Student: The target is a GAF domain-containing protein from Paenibacillaceae.

Target sequence: MEQLPLLFEELSRLTGVPDIAYHQIVEGHLEPVLKTKTDHLGIEKWKQTHAANPVYIENDKLLQSIIARPHTAVVQDVKNDPRSVDEFFLFGIDSIMILPVVEEGTVEGIVVVASIGQLHYFGQEEIQRAERLVEQYRSVFQILG

Starting minibinder: SELEELEAVQDASVRAFSEMRRLRHQGDMAGALRALEEFVDYAQDFIDNSPSERVREYAREEARNLRNFARN

Co-folded model of the target and the binder:
């Protein structure tokens, strides 16, 4: 658990994006685990918001595509991308990178790098570096999971 | 207090989002727009009257977020 904040700090340093979170996939929906301390309301309100508005895999085509064929998904402009899901708007996300955490071919969870309030261009080199960082923290996710 | 105002705005925003989504699912687009307008009016009270710049900014952000959701 304490290693996730280190990964989030490295991802934030790499991308310049301060809002980073991890969600586990549990019983067909996303379960919020941890996020960076970037807001005034904190992690408990964030978890309550997700509990009130669960992300179900069956209703989320973007997440379905990631699970079916594990890959990093990037939505460079949420407002103009048909792949955008409802919760991106609830949280004010303008650009998002979703990195799958894979165990034995199965996506166990997703690391989210979310640019809130402004667009962020996720370039190919940045994406590849982010993928390597998530892989470096593999053992941390096995404990969570 | 500042925290109480931030929580009030967030709670109202989340309720409005859930209501808008429910109404859109039912095909009630006019109802969803009214739910948005009710939240925007509520948020405007904070924008106009809160002594906290953070609260005022947050209320503007939440109103923008739900307007963007309505257009989605």
């Amino acid at each position: 658990m304490e290693q996730l904040p280190l990964l989030f700090e490295e991802l934030s340093r790499l991308t310049g994006v301060p809002d980073i979170a991890y969600h586990q996939i549990v019983e067909g929906h996303l379960e919020p685990v941890l996020k960076t301390k970037t807001d005034h309301l904190g992690i408990e309100k964030w978890k309550q918001t997700h509990a009130a508005n669960p992300v179900y895999i069956e209703n989320d085509k973007l997440l379905q595509s990631i699970i079916a064929r594990p890959h990093t998904a990037v939505v460079q402009d949420v407002k103009n991308d048909p792949r955008s899901v409802d919760e991106f708007f609830l949280f004010g996300i303008d650009s998002i990178m979703i990195l799958p955490v894979v165990e034995e071919g199965t996506v166990e969870g997703i690391v989210v790098v979310a640019s809130i309030g402004q667009l962020h261009y996720f370039g190919q080199e940045e994406i590849q570096r982010a993928e390597r960082l998530v892989e470096q923290y593999r053992s941390v996710f096995q404990i969570l999971g | 207090s500042e925290l109480e105002e931030l929580e009030a705005v967030q709670d109202a925003s989340v309720r409005a989002f859930s209501e808008m989504r429910r109404l859109r699912h039912q095909g009630d687009m006019a109802g969803a727009l009214r739910a948005l307008e009710e939240f925007v009016d509520y948020a405007q009270d904070f924008i106009d009257n809160s002594p906290s710049e953070r609260v005022r900014e947050y209320a503007r952000e939440e109103a923008r977020n739900l307007r963007n959701f309505a257009r989605n």

Structures and binding effects alike are computed predictions, not measurements.

Does Ser13Tyr in the binder damage binding?

Tutor: It doesn't; predicted binding improves. Ser13, in helix 1, has no lasting contact with the target. Tyrosine reaches across to rest on target Leu90 and hydrogen-bond to the backbone of Phe89 and Leu90, probably anchoring the helix. Among other shifts, binder Arg64 gains a salt bridge to target Asp94. This variant becomes the reference, the design on which further swaps are made.

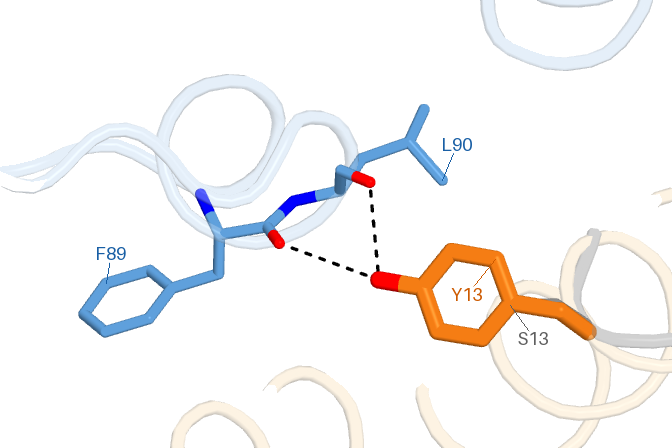
Ser13Tyr beside target Phe89 and Leu90, with the old side chain gray, the new one orange and target residues blue. Each close-up shows one of several predicted models, with close polar atoms joined by dashes; only those that persist from model to model count as bonds in the text.

Student: How does Leu3Met affect affinity?

Tutor: It has no discernible effect on predicted affinity. Either side chain, near the start of helix 1, only grazes target His40 and Leu41. The reference keeps Leu3.

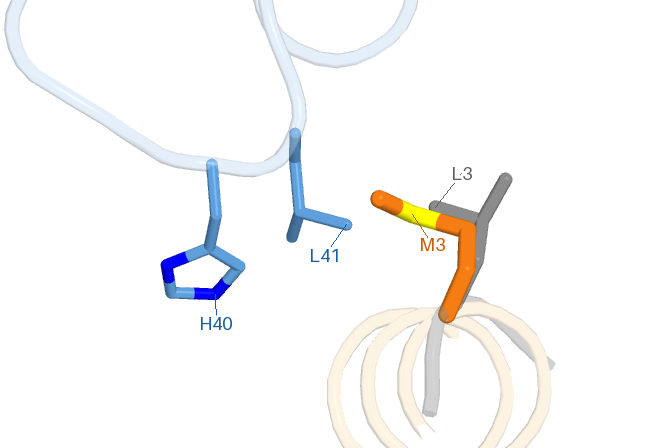
Leu3Met beside target His40 and Leu41.

Student: Does Leu3Ile + Asn65His + Asn68Met do anything to binding at all?

Tutor: Yes, it greatly weakens modelled binding. In helix 3, His65 still lies against target Gly92, but Met68 gives up asparagine's packing against target Lys79 and Phe89, merely brushing Phe89 and Asp94. Binder Arg64 loses its salt bridge, and Ile3 makes no persistent contact. No single swap can be blamed, and none is kept.

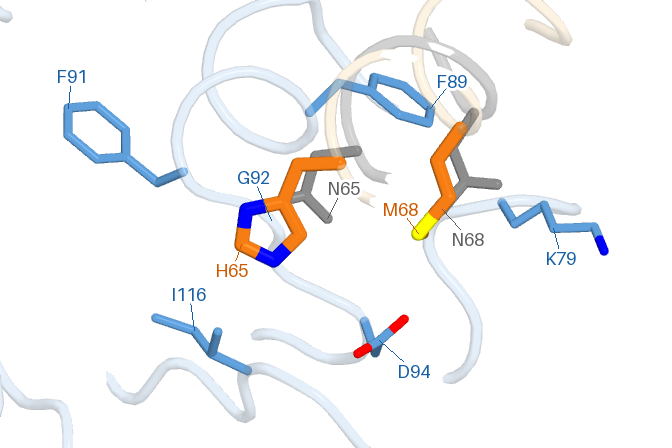
Asn65His + Asn68Met among target Lys79, Phe89, Gly92 and Asp94.

Student: True or false: the Leu6Ile variant binds less tightly than the reference.

Tutor: True, it is predicted to bind far less tightly. Leu6 in helix 1 rests against target His40, whereas isoleucine loses that contact. Binder Gln10 and Arg54 also lose their packing against target Leu41 and His40, respectively. Branching closer to the backbone may fit this spot poorly, so Leu6 stays.

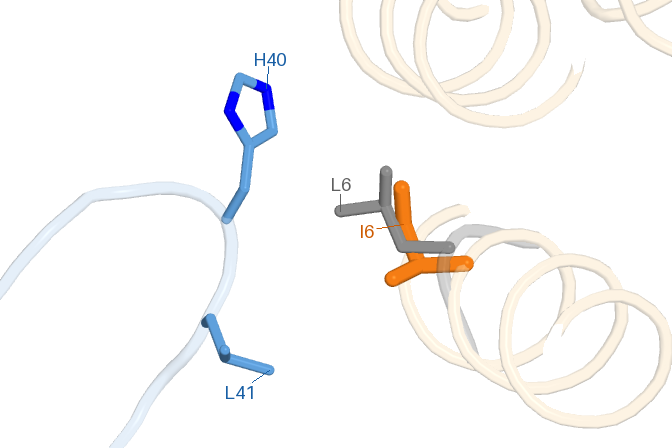
Leu6Ile beside target His40 and Leu41.

Student: Assess whether Asn72Ser damages binding.

Tutor: It doesn't; computed binding improves. Both residues touch target Phe89 from the binder's terminal loop, so the local contacts don't explain the gain, though farther away binder Tyr58 settles against target His40. Ser72 joins Tyr13 in the reference.

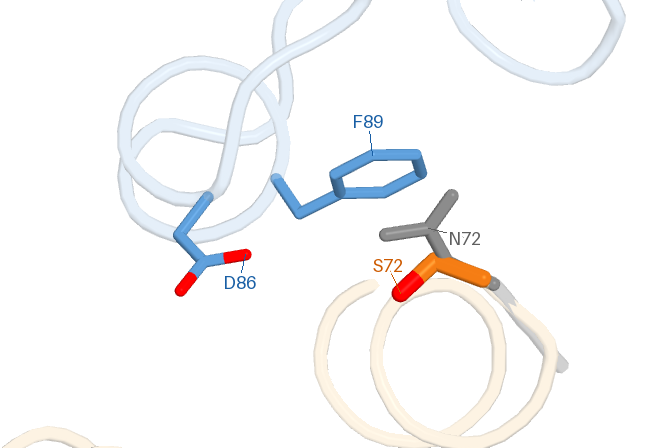
Asn72Ser beside target Asp86 and Phe89.

Student: Evaluate the effect of Tyr13Phe on affinity.

Tutor: Predicted affinity decreases. The ring still meets target Leu90, but without the hydroxyl it cannot hydrogen-bond to the backbone of Phe89 and Leu90. That suggests tyrosine contributes through its polar tip as well as its bulk. Tyr13 stays.

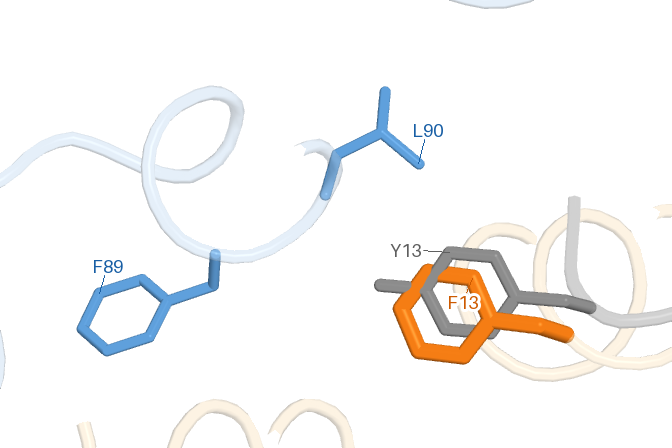
Tyr13Phe beside target Phe89 and Leu90.

Student: Does Leu3Asp + Asp11Thr + Phe69Val change binding at all?

Tutor: Yes, it sharply weakens predicted binding, and the binder can no longer be placed reliably. In the reference, Leu3 skims target Leu41, Asp11 in helix 1 forms a salt bridge with target Lys45, and Phe69 in helix 3 lies against target Asp86 and Phe89. Losing the charge pair or the ring could each matter. The reference stands.

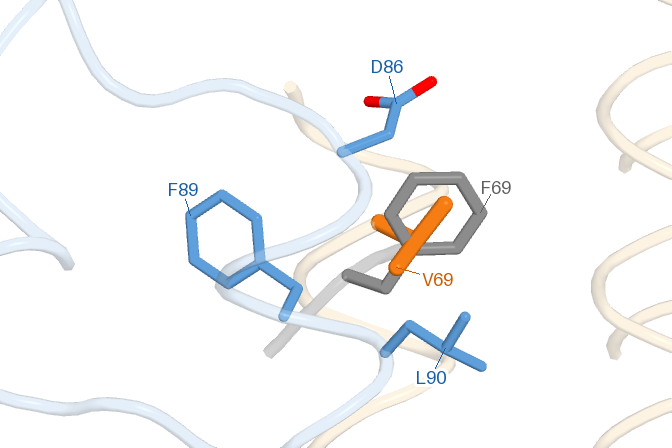
Phe69Val beside target Asp86, Phe89 and Leu90.

Student: True or false: with Phe69Ser alone, the binder holds less tightly than the reference.

Tutor: True, far less tightly in the prediction. Serine still touches target Phe89 but no longer reaches Asp86. A small polar group probably cannot replace the broad packing surface of a ring, and Phe69 is retained.

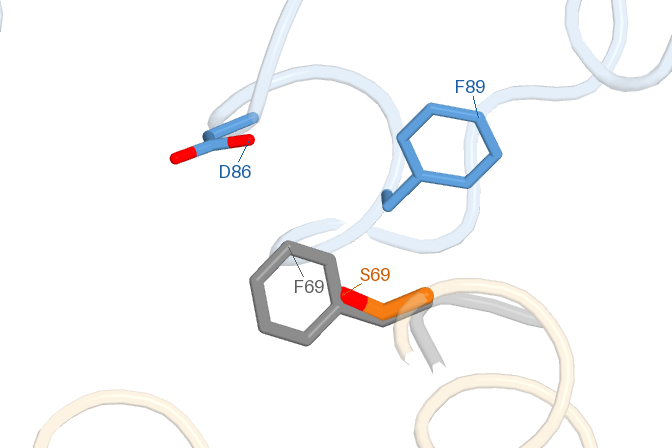
Phe69Ser beside target Asp86 and Phe89.

Student: Does Asn68Ala damage binding?

Tutor: It does; modelled binding suffers. Alanine keeps the contacts with target Lys79 and Phe89, so the cause is unclear. Some contacts form elsewhere, but hydrogen bonds vanish between binder Gln10 and target Thr49, and between binder Tyr13 and the backbone of target Leu90. Asn68 stays.

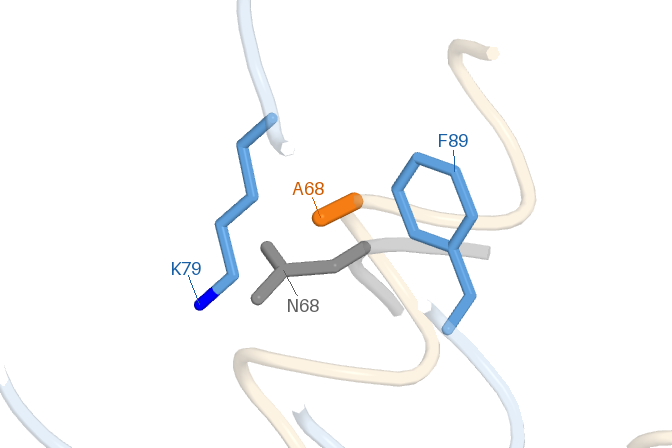
Asn68Ala beside target Lys79 and Phe89.

Student: What is the effect of Glu7Leu + Ser18Thr + Phe69Ile on affinity?

Tutor: Expected affinity falls steeply, with no trustworthy bound arrangement to inspect. In the reference's helix 1, Glu7 hardly reaches target Leu41, while Ser18 hydrogen-bonds to target Asn53. Removing the binder's Phe69 ring is a plausible cause, given Phe69Ser, but the other swaps may contribute. All are dropped.

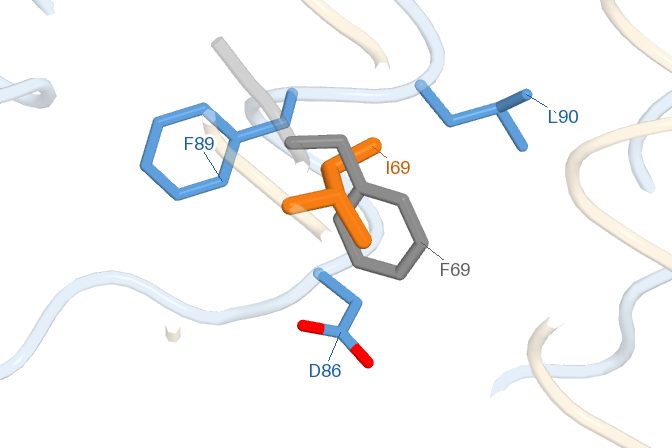
Phe69Ile beside target Asp86, Phe89 and Leu90.

Student: Does Glu7Trp + Phe17Ser + Phe69Asn do anything to binding?

Tutor: Yes, predicted binding is much weaker, and the binder's placement is uncertain. Phe17 in helix 1 normally presses against target Asp86, Phe89 and Leu90, sharing that patch with binder Phe69. Replacing both rings with small polar groups probably strips away much of the packing, though the bulky Trp7 could also interfere. The reference is unchanged.

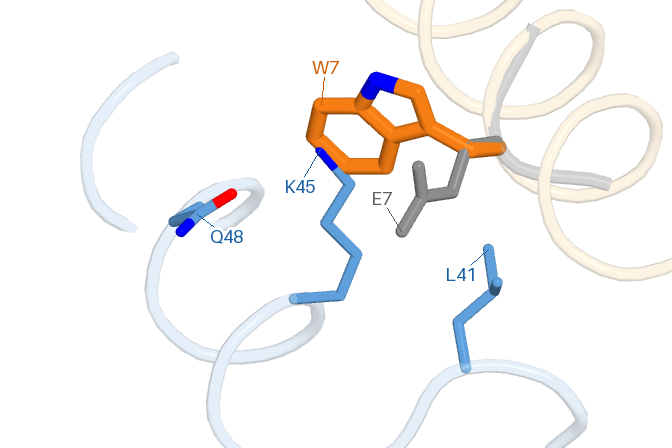
Glu7Trp, with the variant laid onto the reference's pose, near target Leu41, Lys45 and Gln48.

Student: True or false: the Phe69Gly variant binds less tightly than the reference.

Tutor: True, it is expected to bind far less tightly, and no convincing complex emerges. Glycine leaves no side chain to cover target Asp86 and Phe89, and it may also loosen helix 3. Phe69 stays.

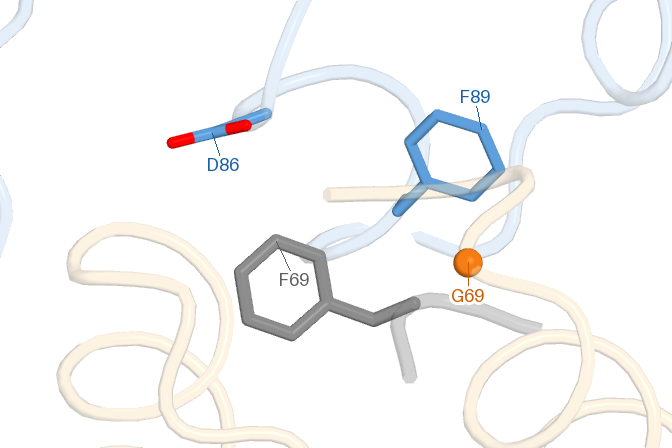
Phe69Gly, with the variant laid onto the reference's pose, near target Asp86 and Phe89.

Student: Assess whether Arg21Tyr harms binding.

Tutor: It does; computed binding suffers badly, leaving the new contacts uncertain. Arg21 in helix 1 lies against target Asp86 and forms a salt bridge with it. Tyrosine offers bulk but no positive charge, which probably explains the loss. The reference keeps Arg21.

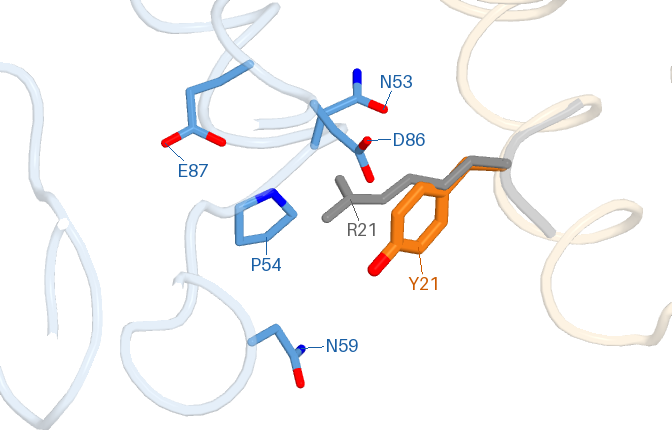
Arg21Tyr among target Asn53, Pro54, Asn59, Asp86 and Glu87.

Student: How does Glu62Tyr affect affinity?

Tutor: Predicted affinity increases. Glu62 in helix 3 has no stable target contact, and tyrosine only brushes target Leu41. The benefit may be indirect: binder Tyr58, a helical turn away, trades its packing against target His40 for a hydrogen bond to that residue's backbone and contact with Leu41. Tyr62 enters the reference.

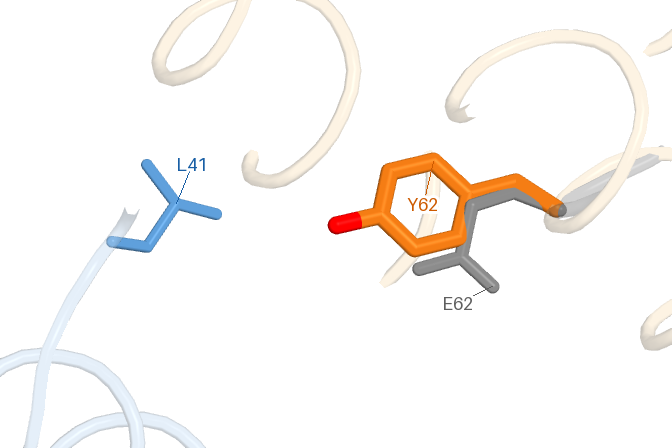
Glu62Tyr beside target Leu41.

Student: Does Asn68Leu make any difference to binding?

Tutor: Yes, it greatly weakens modelled binding. Leucine keeps target Lys79 but loses Phe89, and binder Tyr58 loses its newly gained contacts. Since alanine also does worse, as does the variant containing methionine, this site beside a lysine may prefer asparagine's polar amide to a nonpolar group. Asn68 stays.

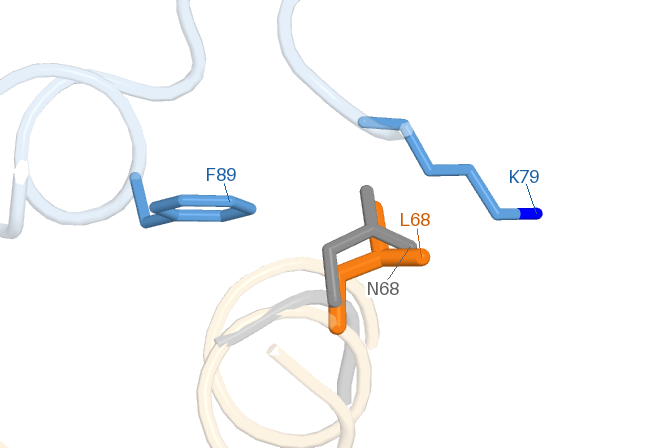
Asn68Leu beside target Lys79 and Phe89.

Student: True or false: Gln10Asp + Glu53Ala + Arg54Val binds less tightly than the reference.

Tutor: False; it is predicted to bind more tightly. Asp10 in helix 1 gives up glutamine's hydrogen bond to target Thr49 but stays against Leu41 and Lys45, adding a salt bridge to that lysine. In helix 3, Val54 still touches target His40 without arginine's hydrogen bond, position 53 has no regular contact either way, and Tyr58 regains its packing against His40. The new charge pair is a plausible contributor, but no variant isolates it. All three swaps are kept.

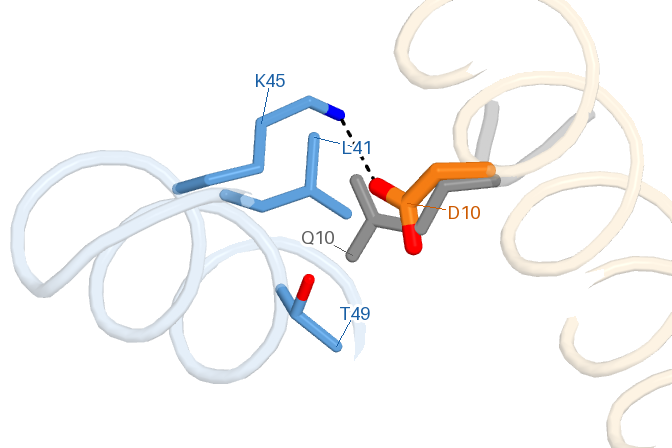
Gln10Asp beside target Leu41, Lys45 and Thr49.

Student: Which design comes out best overall?

Tutor: This one, carrying Gln10Asp + Ser13Tyr + Glu53Ala + Arg54Val + Glu62Tyr + Asn72Ser. Its predicted binding is far better than the starting design's, and its interface is modelled with confidence.

Final sequence: SELEELEAVDDAYVRAFSEMRRLRHQGDMAGALRALEEFVDYAQDFIDNSPSAVVREYAREYARNLRNFARS

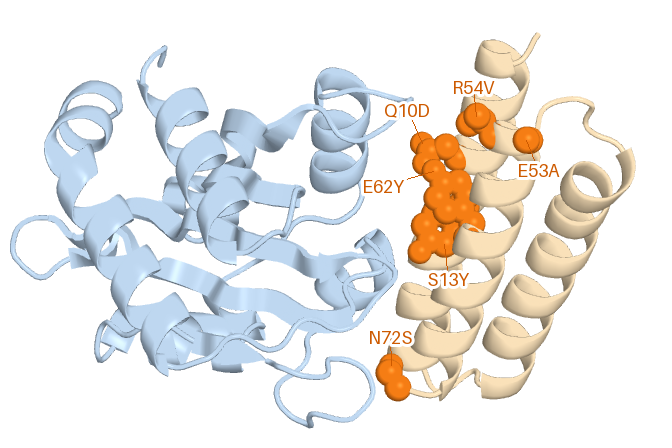
The whole final complex, with the target pale blue, the binder pale orange and side chains that differ from the start as orange spheres.

Student: So what does this target want from a binder?

Tutor: The predictions favor aromatic side chains over target Asp86, Phe89 and Leu90: phenylalanine at binder position 69, and tyrosine at 13, whose hydroxyl reaches the target's backbone. Binder Phe17 shares that patch, though it is never changed alone.

They also favor complementary charges, most clearly binder Arg21 against target Asp86. The final model further pairs binder Asp10 and Asp11 with target Lys45, and binder Arg64 with target Asp94, while binder Ser18 hydrogen-bonds to target Asn53. Around target His40 and Leu41, the favored design offers Leu6, Val54 and Tyr58, with Tyr62 alongside. Near target Phe89, the predictions prefer the binder's small, polar Asn68 and Ser72.

They argue against shrinking binder Phe69, removing the hydroxyl of Tyr13, giving up the charge at 21 or making 68 nonpolar. Shape appears to matter too, since even isoleucine in place of Leu6 carries a large predicted cost.